# Designing a minibinder for ribosomal protein L30P

How can a small protein grip a surface where arginines and lysines lie beside prolines and phenylalanines? Charged groups need partners to make up for the water they shed, while nonpolar groups need a close fit. This largely loop-built site on ribosomal protein L30P (RP-L30, rpmD) from Nitrososphaerota poses both problems to a 91-residue helical binder.

Target sequence: MMSAFIVVNLRGTINQNSSVKTTLAHLHLESRFRATIIPDTPISKGMLQTVKNHVAWTNADSSIIESLITTRGEKSNSIKYDANLAKEDGYTNITDLAKALSEAKINLSSISNLKPSFRLSPPKGGFRKSTRRMYAQGGTLGYNPDLPKLISNMI

Starting binder: MERLKRLIKENKEEAKEVINQRLDKVWDKMEESGEYSKEMMLMLDLLDDIGDYLNGLEGAEETLEKMRRIVSMVDNEEAKEYLKAFEEAIQ

Here is the predicted structure of the unmutated complex.
């Protein structure tokens, strides 16, 4: 069974070389507090390693993906994503779309009515751990199994 | 704003750099102060709207409509300057 990553840019543009810049653009994560969903593949892991000092990521289950789409999903800046748009995209509802994304059955970029990234806000109460250090070093960056909790405070 | 207007018309990659640098400065100020004012959050949304346009994720008219709404909600001269520059750039 394939799985997906949820990825959040926590650092913005600071200290970007051209490789980081190009990779963030490809992921639609060019600005701070943007989030996306990508399949858990060797190619995706390669991209994440390139940008590891700017993003946090974890394996995403369908519940956090559903919450993200429900609260932050947009067709356009004036049109929120909803169940009717999910039906136009071939899914019974947002729950079913989120499940398909969590299993990497579809790429976020392939969903016609949904923007390929999500705008998040700063977490309520601020960050408890450094956004400049890796998770393994007591910060937030890189592979971060606590990311779903952080995201839930940013939606 | 004359430089940003020109860049939006003629060099969207450089325009994105200018917008993202400003976004980062607003975020850094919010992080340093610990203050998450509605005015600063709306300024971030306005800059992100321009960014979506520059990335081809949003059309010019939709972007303009959202920026005008934000400017109507906040008394902020910088936001008005960005709106004017965008309006003139997409003419």
């Amino acid at each position: 069974m394939m799985s997906a990553f949820i990825v959040v840019n926590l650092r913005g543009t600071i200290n970007q070389n051209s490789s980081v810049k190009t990779t963030l653009a490809h992921l639609h994560l060019e600005s701070r507090f943007r989030a996306t969903i990508i399949p858990d593949t060797p190619i995706s892991k390669g991209m994440l390693q390139t940008v590891k000092n700017h993003v946090a990521w974890t394996n995403a289950d369908s519940s956090i993906i559903e919450s993200l789409i429900t609260t932050r999903g947009e067709k356009s800046n004036s049109i929120k994503y909803d169940a009717n748009l999910a039906k136009e995209d071939g899914y019974t509802n947002i729950t079913d779309l989120a499940k398909a994304l969590s299993e990497a059955k579809i790429n976020l970029s392939s969903i016609s009515n949904l923007k390929p990234s999500f705008r998040l806000s700063p977490p309520k109460g601020g960050f408890r751990k450094s956004t400049r250090r890796m998770y393994a070093q007591g910060g937030t960056l890189g592979y971060n199994p606590d990311l779903p909790k952080l995201i839930s405070n940013m939606i | 704003m004359e430089r940003l207007k020109r860049l939006i018309k003629e060099n969207k990659e450089e325009a994105k750099e200018v917008i993202n640098q400003r976004l980062d400065k607003v975020w850094d100020k919010m992080e340093e102060s610990g203050e998450y004012s509605k005015e600063m959050m709306l300024m971030l949304d306005l800059l992100d709207d321009i960014g979506d346009y520059l990335n081809g994720l949003e059309g010019a008219e939709e972007t303009l409509e959202k920026m005008r709404r934000i400017v109507s909600m906040v008394d902020n001269e910088e936001a008005k300057e960005y709106l004017k520059a965008f309006e003139e750039a997409i003419q």

Every structure and binding outcome here comes from computation rather than experiment. Each mutant is made from the best design so far and compared with it.

## Helix 2 and the target's T13

Is the D24N mutant predicted to bind worse than the starting design? Yes, far worse. In binder helix 2, D24 hydrogen-bonds to the target's T13, including its backbone, and forms a salt bridge with target R32. Asparagine has a similar shape but no charge, and the mutant cannot be placed reliably on the target. The carboxylate probably matters here, and D24 stays.

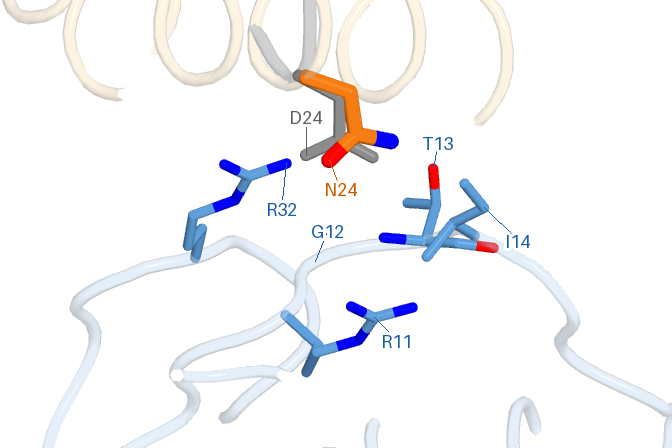
D24N is laid onto the earlier pose near target T13 and R32, with the old side chain gray, the new one orange and target residues blue. Only one of the repeated predictions is pictured each time, with dashes for its possible hydrogen bonds; the discussion ignores those that don't recur across predictions.

Does Q21T make the binder less effective? No, it is predicted to be more effective. Q21, also in helix 2, only grazes target T13, and threonine makes no lasting contact. Elsewhere, binder E31 gains a salt bridge with target R32 and binder D48 a hydrogen bond to target S31, while binder K66 stops resting against target N77. The benefit seems indirect, and Q21T is carried forward.

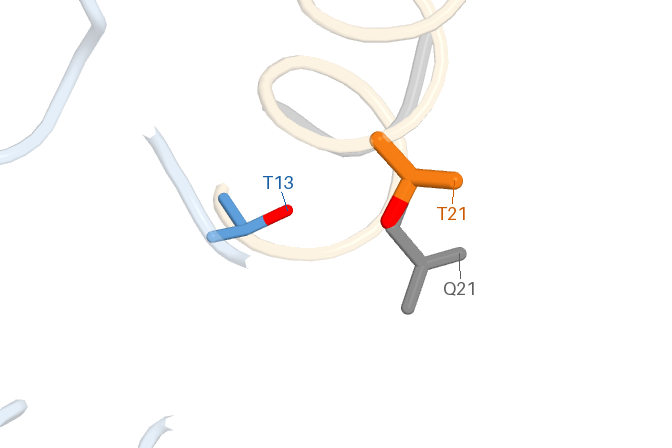
Q21T is shown with target T13.

## Around the target's N77 and R119

Is E58Q expected to improve on the best design so far? No, it is a large step backward. From a binder loop, E58 lies against target S76 and N77, hydrogen-bonds to the N77 backbone and pairs with target K115. Glutamine can still make hydrogen bonds but cannot form that salt bridge, and no dependable complex emerges. E58 stays.

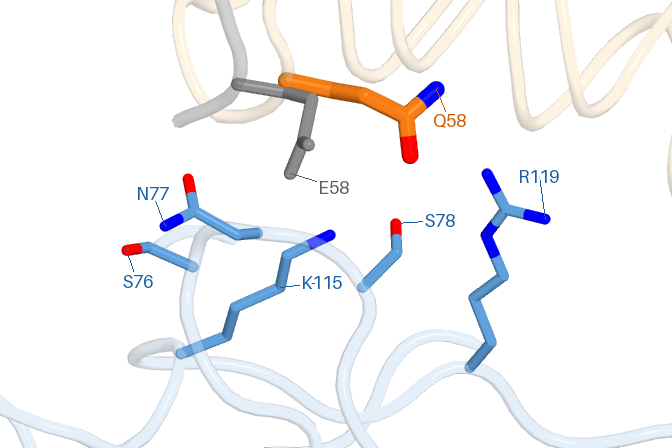
E58Q is shown with target S76, N77, K115 and R119.

Is predicted binding diminished in the D49Q mutant? Yes, greatly. D49, in binder helix 3, hydrogen-bonds to target N77 and forms a salt bridge with target R119. With the longer, neutral glutamine, the binder's placement becomes uncertain. Polarity alone appears insufficient, so D49 stays.

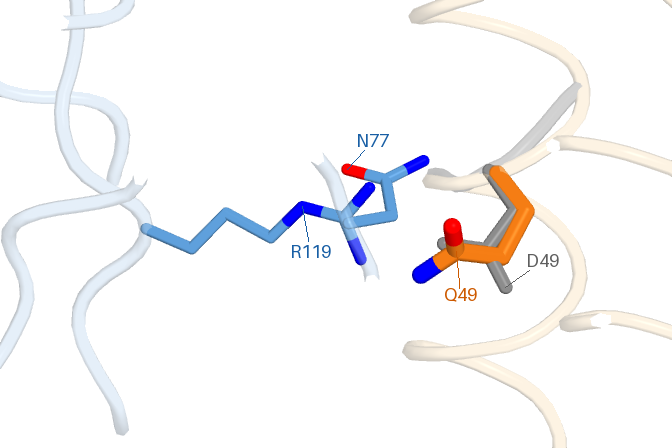
D49Q is laid onto the earlier pose beside target N77 and R119.

Is the D48M mutant a worse binder than the best design so far? No, it is predicted to be better. D48, in helix 3, hydrogen-bonds to target S31, forms a salt bridge with target R34 and contacts target R119. Methionine gives up the S31 and R34 links and lies against target F33 and R119.

Binder W27 also gains contact with target P123, G126 and F127, although a few interactions disappear, including the hydrogen bond from binder D49 to target N77. An uncharged side chain may be easier to bury here, letting neighboring surfaces close together. D48M is carried forward.

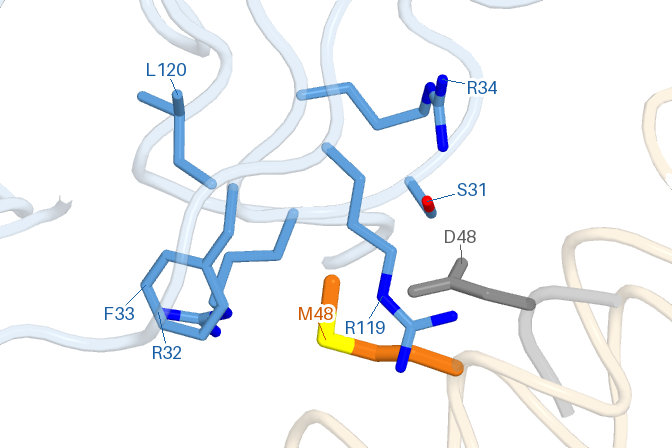
D48M is shown with target S31, F33, R34 and R119.

Does D45S make the binder less effective? No, it is modelled as about equally effective. In helix 3, D45 has a salt bridge and a backbone hydrogen bond with target R119. Serine keeps the backbone bond and trades the salt bridge for another hydrogen bond, which apparently suffices. With no clear gain, D45 stays.

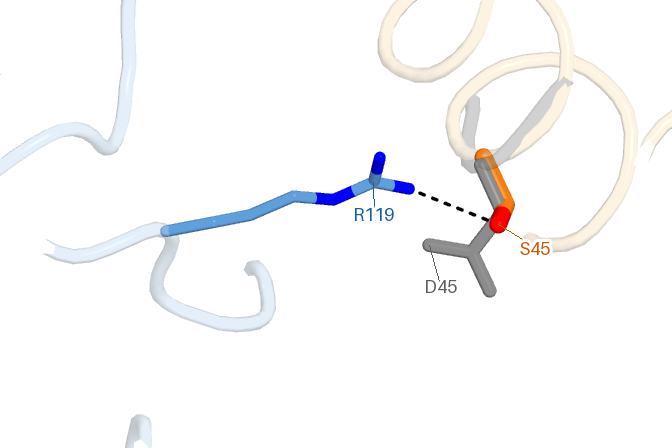
D45S is shown with target R119.

## The target's P122 and F127

Is E31L predicted to be an improvement? Yes, it is. E31, in helix 2, now only brushes target F127 and T131, whereas leucine settles against target P122 and F127. Those nonpolar rings plausibly suit a hydrocarbon better than a carboxylate.

The binder also shifts: its M30 and Y36 gain contacts with target P122, while its W27 leaves target P123 and G126. The benefit may therefore extend beyond leucine's own packing. E31L joins Q21T and D48M.

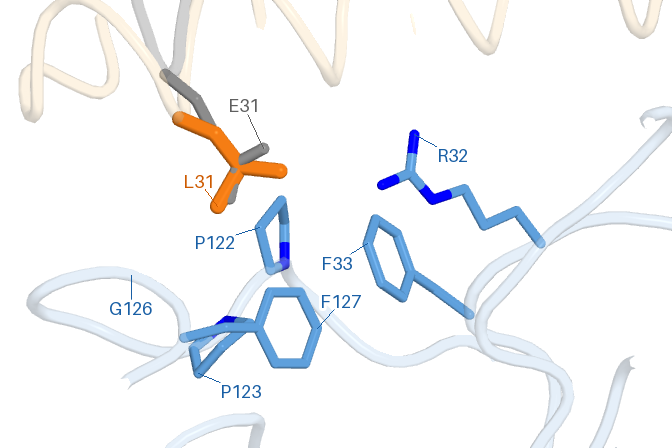
E31L is shown with target P122 and F127, with the old binder laid onto the new pose.

## Helix 3 against the target's R119

Is predicted binding diminished in the M48Q mutant? No, it is essentially unchanged. In the current pose, M48 lies along target R119 and makes a backbone hydrogen bond to it, and glutamine does both. Since a polar side chain serves as well, the earlier gain at this position may owe more to removing aspartate than to adding a hydrophobic group. M48 stays.

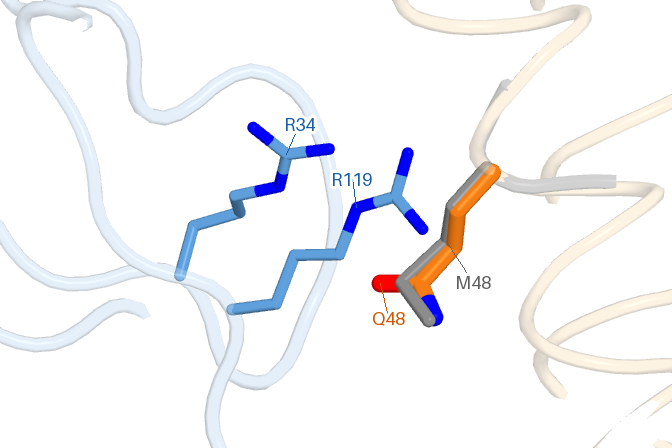
M48Q is shown with target R34 and R119.

Is the D49G mutant expected to bind worse? Yes, much worse. Glycine removes the side chain that bridges target N77 and R119, and no convincing binding arrangement is found. Glycine can also loosen a helix, but the similar result with glutamine points toward the missing carboxylate. D49 stays.

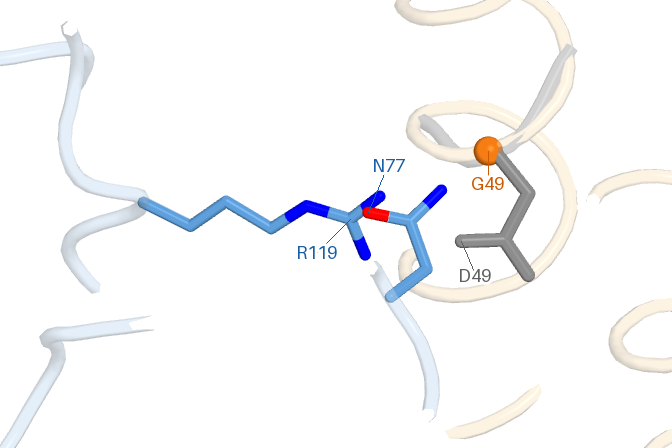
D49G is laid onto the earlier pose beside target N77 and R119.

Does D45E make the binder less effective? Yes, far less, by prediction. Glutamate keeps the salt bridge with target R119 and adds hydrogen bonds involving target R119 and S121. However, the binder shifts, making some new contacts while its N20 loses target E30 and S31. Because serine is tolerated, the extra length is a likely culprit, though the contacts do not fully explain so large a loss. D45 stays.

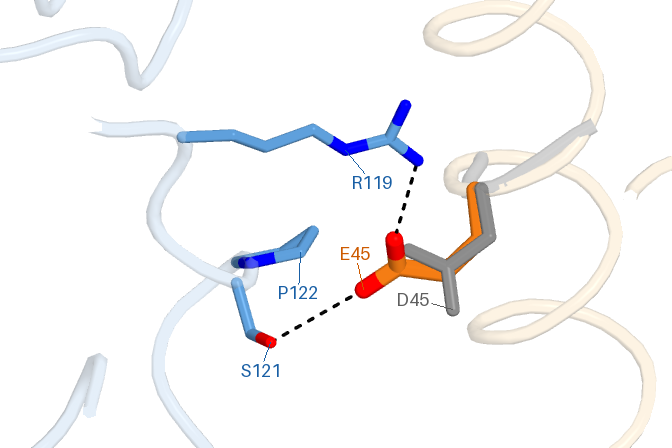
D45E is shown with target R119, S121 and P122, with the old binder laid onto the new pose.

## The rim and the binder's outer surface

Is A85I expected to be an improvement? No, it is roughly equal. Position 85 lies in binder helix 5, where neither alanine nor the bulkier isoleucine makes steady contact with the target. The replacement is not kept.

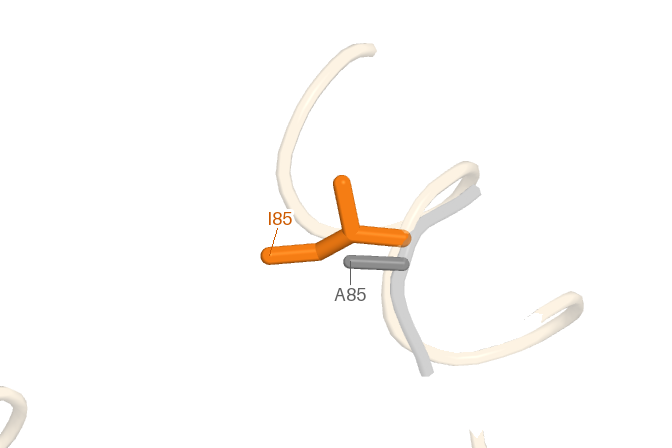
A85I is shown with no target residue close enough to draw.

Is predicted binding diminished in the E17Q mutant? No, it holds about level. E17, in helix 2, forms a salt bridge with target K21, while glutamine merely skims target T13. This charge pair seems to contribute little, perhaps because water competes for both partners. E17 stays.

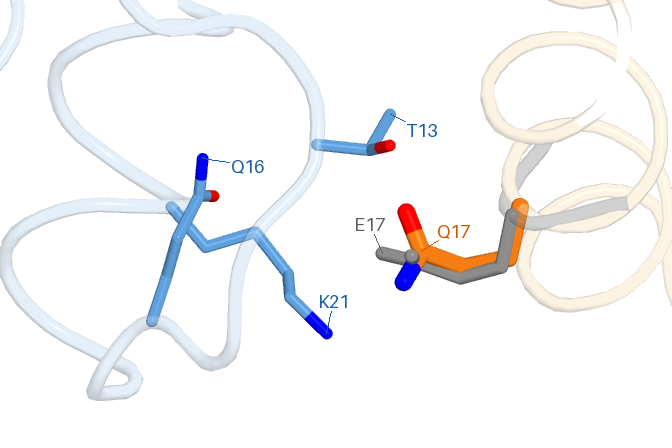
E17Q is shown with target T13, Q16 and K21.

Is the Y36K mutant modelled as a worse binder? No, it is about equivalent. Y36, in a binder loop, hydrogen-bonds to the backbone of target P122 and P123, whereas lysine scarcely reaches target S121. Binder D52 also loses its hydrogen bond to target N77. These bonds appear dispensable, but lysine offers no advantage and is not kept.

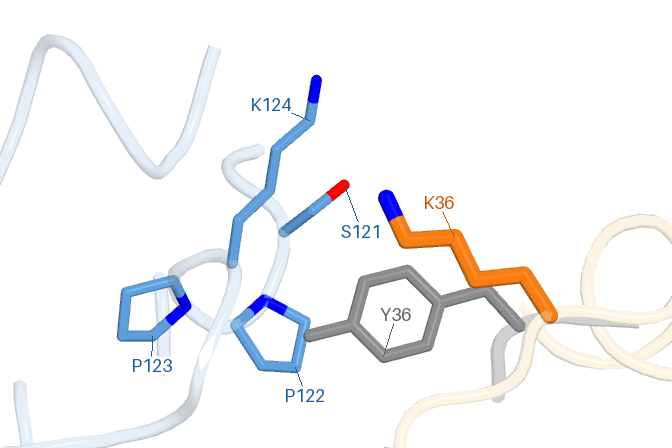
Y36K is shown with target S121, P122 and P123.

Does R69L make the binder less effective? No, its predicted binding is much the same. R69, in binder helix 4, hydrogen-bonds to target S78. Leucine cannot do so and finds no stable contact, and the bond from binder D52 to target N77 again disappears. Neither bond seems essential, and R69 stays.

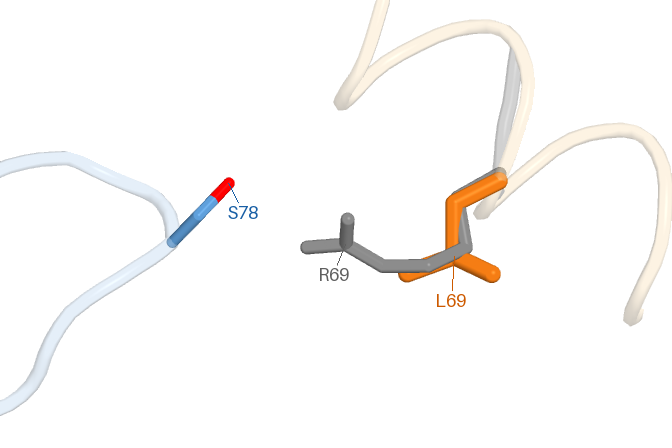
R69L is shown with target S78.

## The target's N77, K115 and R119

Is D49F predicted to improve on the best design so far? No, it is a major step backward. Phenylalanine can replace neither the hydrogen bond to target N77 nor the salt bridge with target R119, and the complex cannot be modelled with confidence. Polar, minimal and aromatic replacements all fare badly, suggesting that their shared lack of negative charge is responsible. D49 stays.

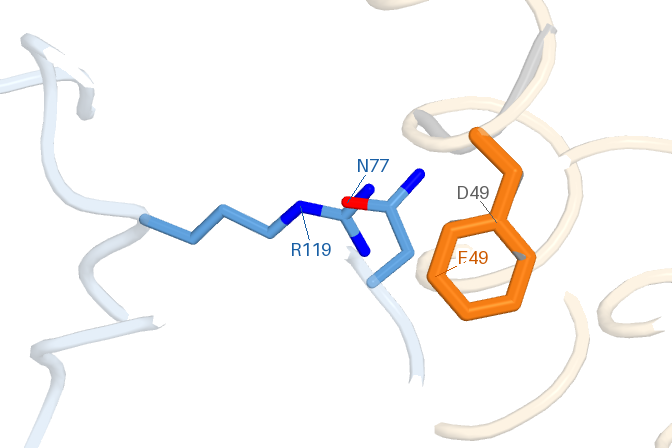
D49F is laid onto the earlier pose beside target N77 and R119.

Is predicted binding diminished in the E58R mutant? Yes, sharply. Glutamate's contacts with target S76, N77 and K115 give way to a positive charge close to target K115 and R119. Binder E62 gains contact with target N77, but binder D49 loses its hydrogen bond there. Repulsion probably contributes, although neutral glutamine also fares badly, so losing the acid may be enough. E58 stays.

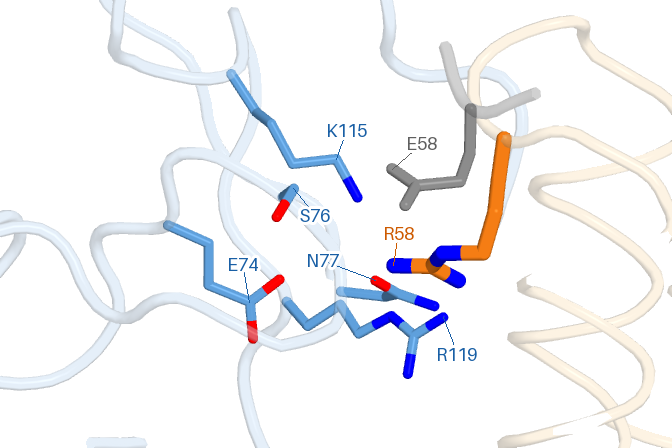
E58R is shown with target S76, N77, K115 and R119.

## The whole interface

The best design overall is Q21T+E31L+D48M. It has a confidently modelled interface and is predicted to bind far better than the starting design.

Final binder: MERLKRLIKENKEEAKEVINTRLDKVWDKMLESGEYSKEMMLMLDLLMDIGDYLNGLEGAEETLEKMRRIVSMVDNEEAKEYLKAFEEAIQ

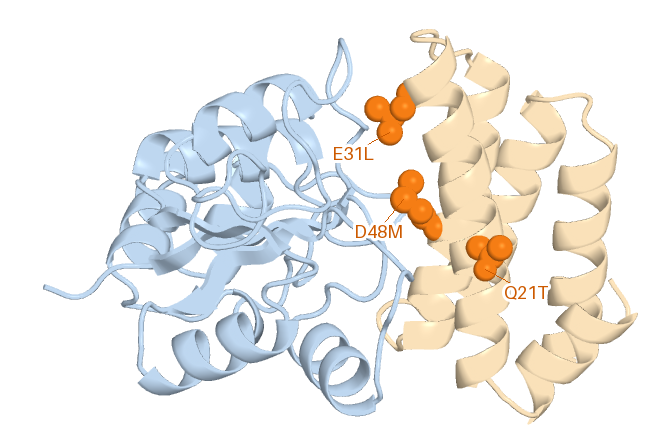
The final complex shows the target in pale blue, the binder in pale orange and the side chains that differ from the start as orange spheres.

What does this target want from a binder? The predictions favor acids at three binder positions: D24 beside target T13 and R32, D49 between target N77 and R119, and E58 beside target N77 and K115. Binder D52 also pairs with target R34, K115 and R119, and binder W27 lies against target R32, F33 and P122, but neither is tested by replacement.

Elsewhere on the binder, the predictions favor leucine at 31 against target P122 and F127, an uncharged methionine or glutamine at 48, a short aspartate or serine at 45, and threonine over glutamine at 21. Positions 17, 36, 69 and 85 tolerate the replacements tried. The models argue against removing the acids at 24, 49 or 58, placing a positive charge at 58, or lengthening the acid at 45.